Q: The target is a bacterial Dabb family protein: MIRHIFIAPIKEGITEEKLNKEINLLKAMKDNIPEIMDLTIGKNTGWVGGENAVTMVVDLKDKEAFEAYMVHPYHVFINSINGTEDDCFVTSELYSAQIECEK

The starting nanobody, numbered sequentially along its chain, is: QVQLVESGGGLVQAGGSLRLSCAASGFTLSTYTVAWFRRAPGKEREFVAAIGPSGRYTYYADSVKGRFTISRDHAKNTVSLQMNSLRPEDTAVYYCAAVNYRSGRGSGGSWHTYWGQGTRVTVSA

A: Every structure and effect on binding described here comes from computation rather than experiment.

Q: What does the first round, G52->Y/Y101->S/T113->A, do to the binder?

A: It ties with the start in silico. In CDR2, Y52 gains contact with target E67, M70 and V71, but in CDR3, S101 gives up the tyrosine's contacts with target M70, H75 and N79. A113 trades a hydrogen bond to the target's N79 backbone for one to N82. Gains and losses may cancel, and the start remains the working design.

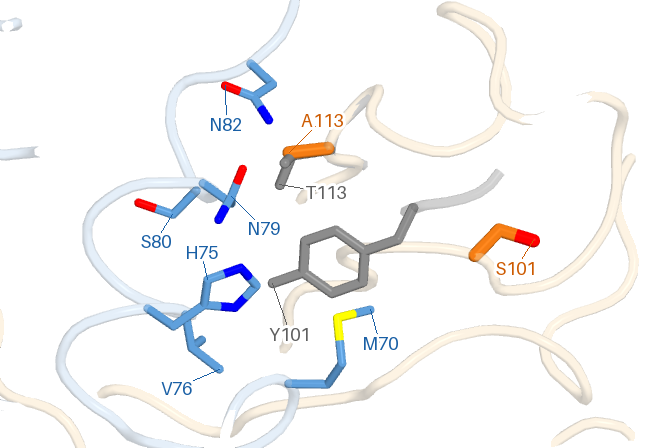
T113->A and Y101->S near target M70, H75, N79 and N82, with old side chains gray, new ones orange and target residues blue. Throughout, dashed lines are the polar contacts of just the one model drawn; the text goes by what most predictions agree on, which may be fewer bonds.

Q: How about T33->D/W111->Y/T113->D?

A: This underperforms badly in silico. Binder W111 normally lies against target F6, N79 and L94, and T33 in CDR1 against target V71. The variant cannot be placed reliably, so it is only an inference that a smaller ring or partly buried charges do the harm.

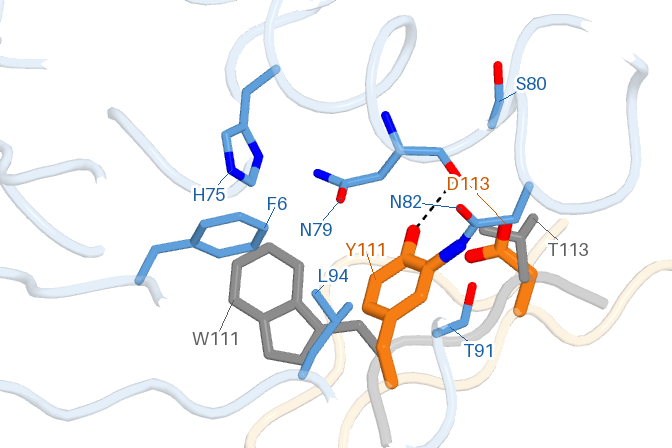
W111->Y and T113->D beside target F6, N79, T91 and L94.

Q: And R56->T/Y57->K, in CDR2?

A: The result is level with the working design. K57 keeps the tyrosine's contacts with target E67 and A68 and forms a salt bridge with E64, while T56 loses a marginal touch on that glutamate. The complementary charge brings no net predicted gain in this pair.

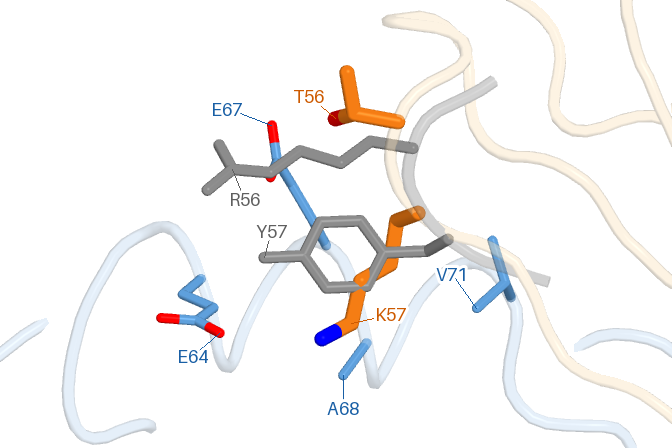
Y57->K and R56->T near target E64, E67 and A68.

Q: What comes of Y57->D/Y101->Q?

A: In silico it underperforms, with no dependable binding arrangement. Aspartate would put a negative charge near target E64 and E67, and glutamine removes the ring that rests on target M70, H75 and N79. Either could be responsible.

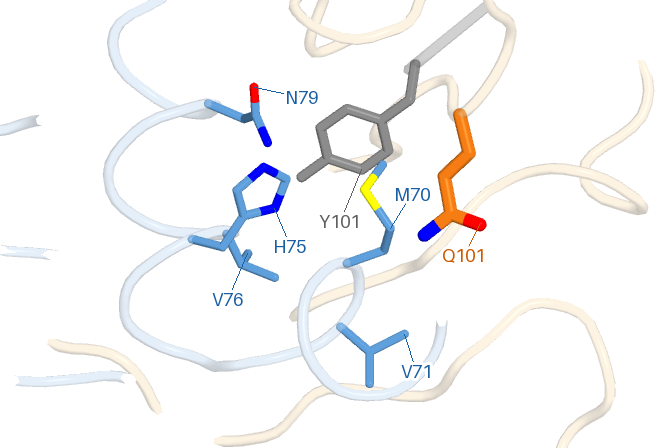
Y101->Q with target M70, H75 and N79.

Q: What about Y101->H alone?

A: It makes little difference. Histidine keeps contact with target M70 but loses H75 and N79, while binder V99 picks up target N79 and the loop's hydrogen bonds rearrange. CDR3 appears able to compensate for losing this tyrosine.

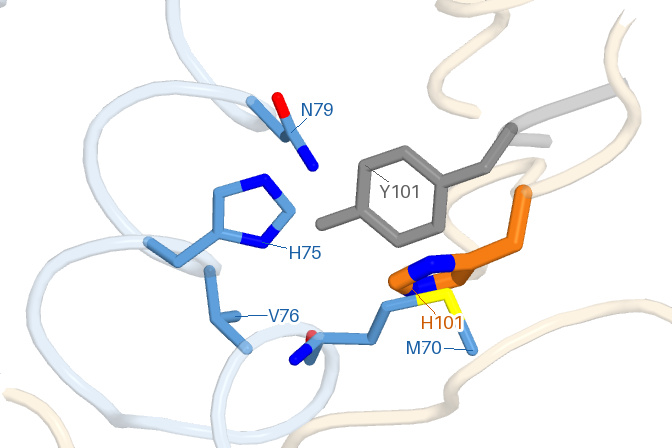
Y101->H beside target M70, H75 and N79.

Q: How does T113->L fare?

A: It underperforms the working design in silico. The threonine sits against target S80 and hydrogen-bonds to the backbone of N79. Leucine is larger and has no hydroxyl. Since alanine is tolerated in the first round, bulk seems the likelier problem, though there is no trustworthy structure to confirm it.

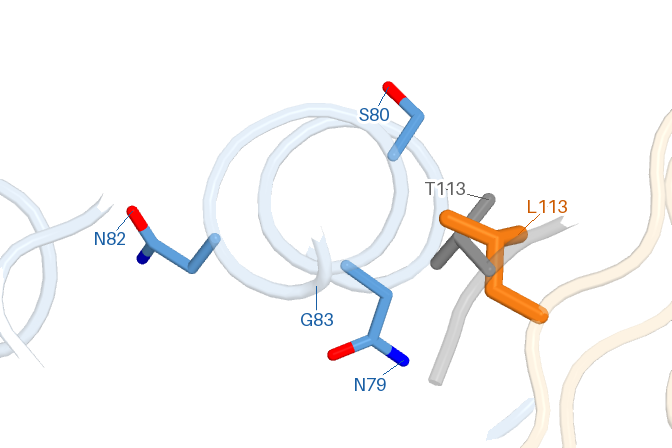
T113->L near target N79, S80 and N82.

Q: What happens with Y59->F/G104->F?

A: The pair underperforms in silico, and its placement is uncertain. Binder Y59, which lies on target V71, H72 and P73, loses its hydroxyl. In CDR3, a flexible glycine that grazes target L94 and Y95 becomes a bulky ring. The two effects cannot be separated.

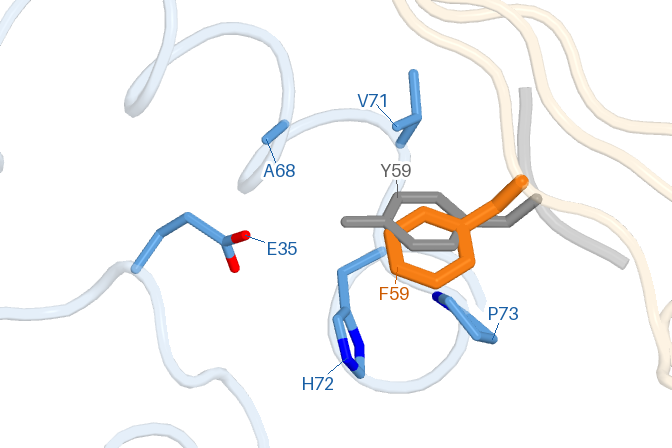
Y59->F beside target V71, H72 and P73.

Q: And Y57->R/S110->G/T113->I?

A: It underperforms in silico too, yielding no credible complex. Arginine might suit the target's E64 and E67, but glycine removes the side chain that meets target S92. Isoleucine also adds bulk at binder position 113, which may repeat leucine's problem.

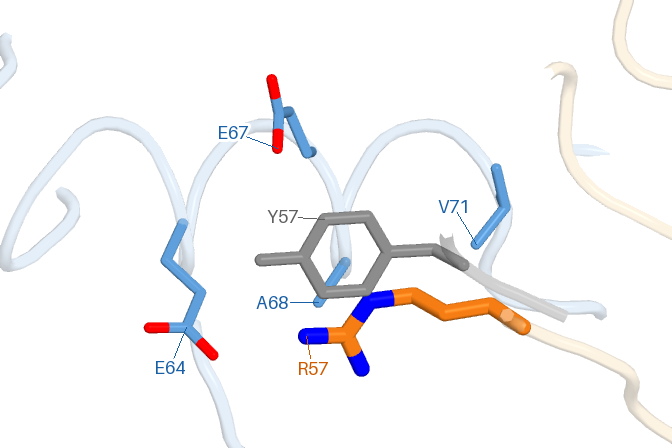
Y57->R near target E64, E67 and A68.

Q: What does T33->V/Y101->L give?

A: A draw, so the start is still the working design. V33 touches target M70 as well as V71, and L101 covers the same target residues as the tyrosine without its hydrogen bond to H75. Nonpolar packing seems sufficient on this helical patch.

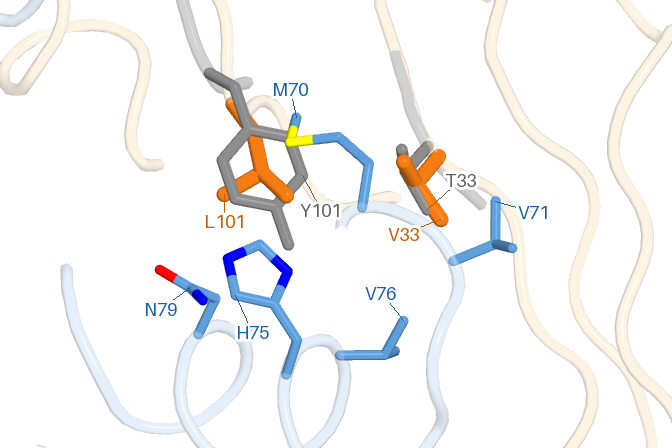
Y101->L and T33->V with target M70, V71, H75 and N79.

Q: How does V99->F/N100->G/T113->S, all in CDR3, turn out?

A: It outperforms the start in silico and becomes the working design. Where valine only brushes target V76 and N79, F99 rests against N79 and S80. S113 gives up the threonine's hydrogen bond, and position 100 has no lasting contact before or after. Elsewhere, binder F37 reaches target S80, and binder S54 hydrogen-bonds to target E67. The ring plausibly covers the helix better while smaller neighbours make room, but no replacement can be credited alone.

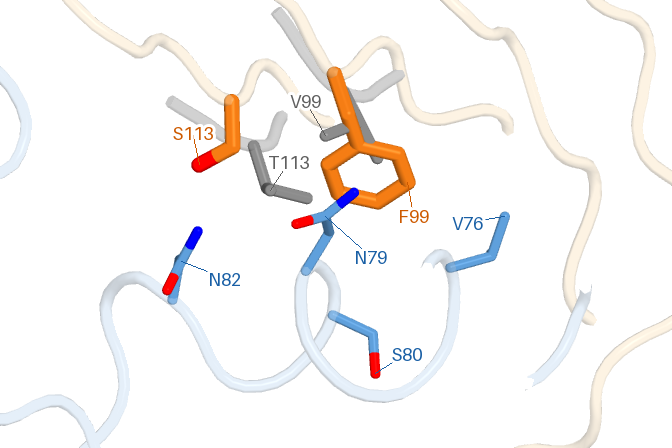
V99->F and T113->S beside target V76, N79, S80 and N82.

Q: What does Y59->L do on that background?

A: It roughly matches the working design and is not kept. The tyrosine contacts target V71, H72 and P73, whereas leucine meets P73, Y74 and F77, with the nanobody docked differently. That alternative fit has no predicted advantage.

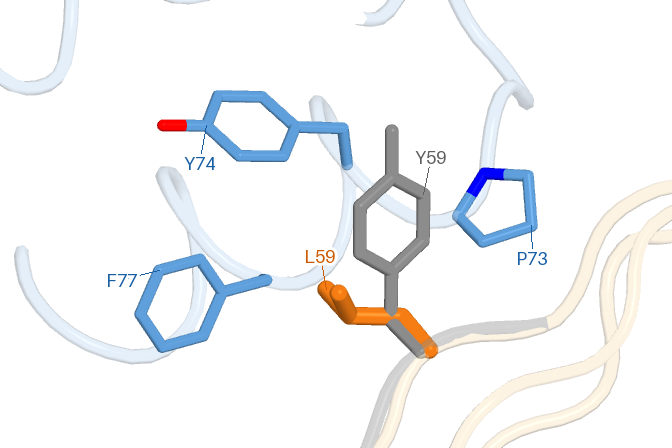
Y59->L near target P73, Y74 and F77, with the old binder laid onto the new pose.

Q: And G52->D/G109->Y?

A: This round underperforms in silico. Both glycines lie at the edge of contact, G52 by target V71 and G109 by the target strand at L94 to S96. A charge beside valine or a large ring against the strand could be unfavourable, but the modelled complex is too uncertain to tell.

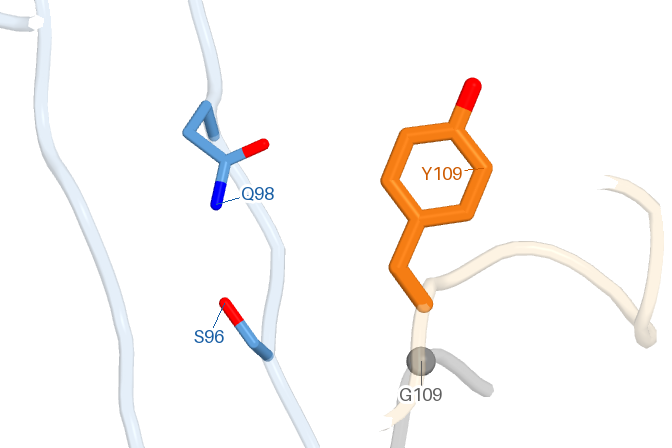
G109->Y beside target S96 and Q98.

Q: What follows from Y57->I/F99->P?

A: No real change, so neither is carried forward. I57 loses a hydrogen bond to target E64 but adds contact with V71, while P99 meets target V76 instead of N79 and S80. The binder shifts, bringing its W111 onto target F6 and F89 and taking its S110 off target S92. These exchanges may balance.

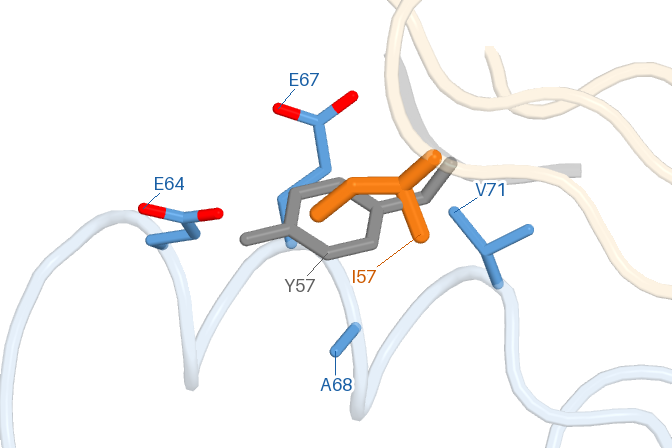
Y57->I with target E64, E67, A68 and V71.

Q: How about T33->S/A35->G/S113->T?

A: In silico it underperforms by a wide margin, and no reliable arrangement emerges. The CDR1 replacements each remove a methyl group, near target V71 and V76 respectively, perhaps thinning the nonpolar contact. Threonine at 113 is tolerated in the start, though it might fit less well alongside binder F99.

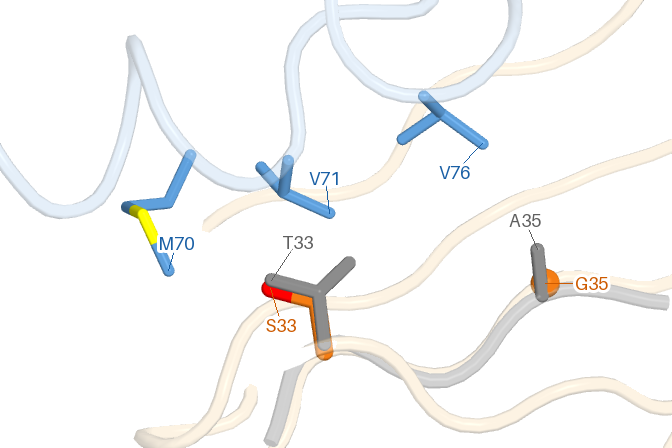
T33->S and A35->G near target M70, V71 and V76.

Q: What is the result of Y32->F/G109->A?

A: The pair outperforms the working design in silico, and both are kept. Residue 32 in CDR1 has no persistent target contact in either form. A109 only skims target S92 and L94, much as glycine skims L94 to S96, and a salt bridge from binder R56 to target E64 is lost. The contacts do not explain this gain.

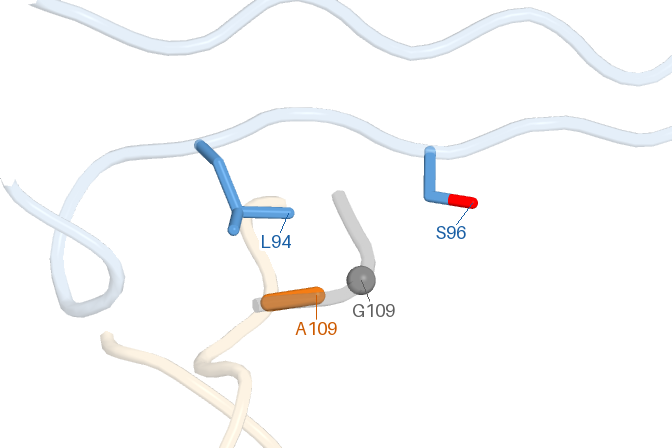
G109->A beside target L94 and S96.

Q: And Y57->V by itself?

A: Valine outperforms tyrosine in silico and joins the working design. It keeps target E67 and A68, leaves E64 and gains V71. A compact nonpolar side chain probably suits the alanine and valine of this helix. Isoleucine also reaches V71, but any benefit in that round may be masked by the accompanying proline.

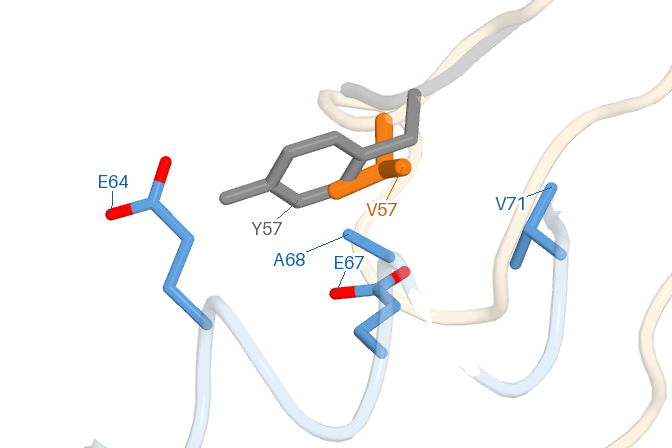
Y57->V with target E64, E67, A68 and V71.

Q: Where does Y59->L/R105->K land?

A: It underperforms in silico. Leucine again exchanges target V71 and H72 for Y74 and F77 in a different docking, while neither arginine nor lysine at CDR3 position 105 holds a target contact. Because Y59->L is neutral earlier, the loss could reflect the lysine or the changed background.

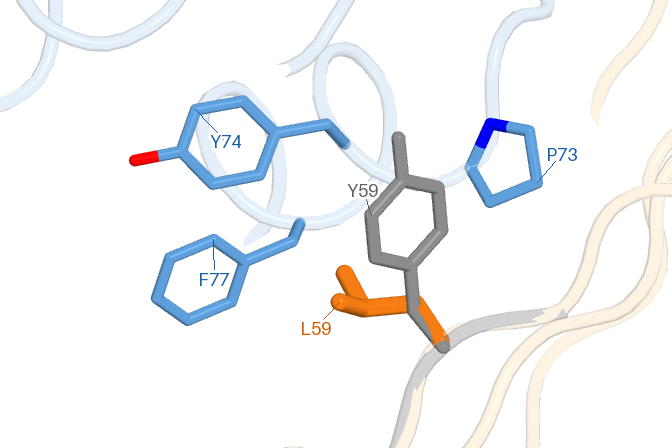
Y59->L beside target P73, Y74 and F77, with the old binder superimposed on the new pose.

Q: What does A109->H change?

A: It comes out about even, and alanine stays. Both residues make a backbone-to-backbone hydrogen bond with target L94, which needs no particular side chain, and the imidazole adds no evident contact.

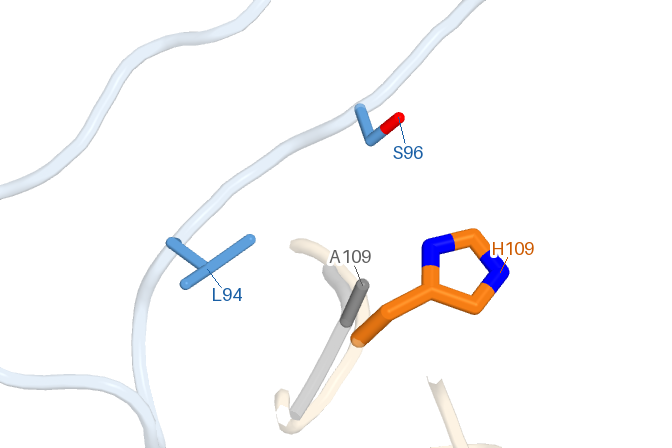
A109->H near target L94 and S96.

Q: Which design is best overall?

A: The one carrying Y32->F/Y57->V/V99->F/N100->G/G109->A/T113->S. It far outperforms the start in silico, and its interface is predicted with moderate confidence. Its sequence is: QVQLVESGGGLVQAGGSLRLSCAASGFTLSTFTVAWFRRAPGKEREFVAAIGPSGRVTYYADSVKGRFTISRDHAKNTVSLQMNSLRPEDTAVYYCAAFGYRSGRGSGASWHSYWGQGTRVTVSA

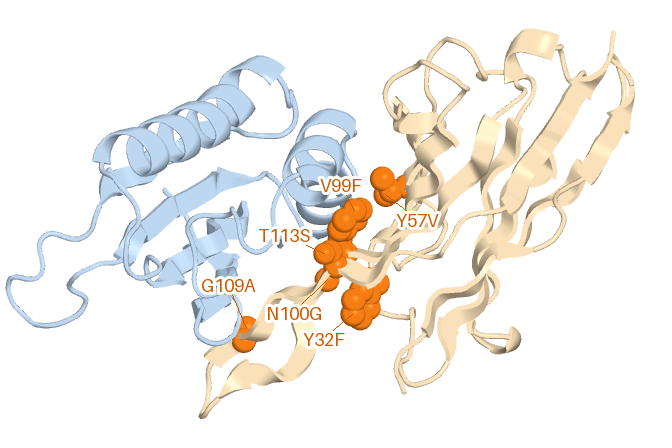
The whole final complex, with the target pale blue, the binder pale orange and side chains that differ from the start as orange spheres.

Q: What does this target want from a binder?

A: The predictions favor mostly nonpolar cover for its helical surface. That means a compact valine at binder 57 against target A68 and V71, with binder T33 on V71 too and binder Y59 along target V71 to P73. Binder F99 covers target N79 and S80, in company with small residues at 100 and 113. The framework aromatics F37, F47 and W115 span target P73, V76 and S80, and binder S54 offers target E67 hydrogen bonds.

In CDR3, they favor keeping the large W111 between target N79, T91 and L94, with backbone hydrogen bonds from binder 111 to target T91 and from binder 109 to target L94. Binder 101 tolerates several side chains, and 109 accepts alanine or histidine.

The clearest thing to avoid is a bulky aliphatic residue at binder 113. On evidence from combined replacements only, the predictions also disfavor aspartates facing the helices, trimming binder T33 and A35, and shrinking W111.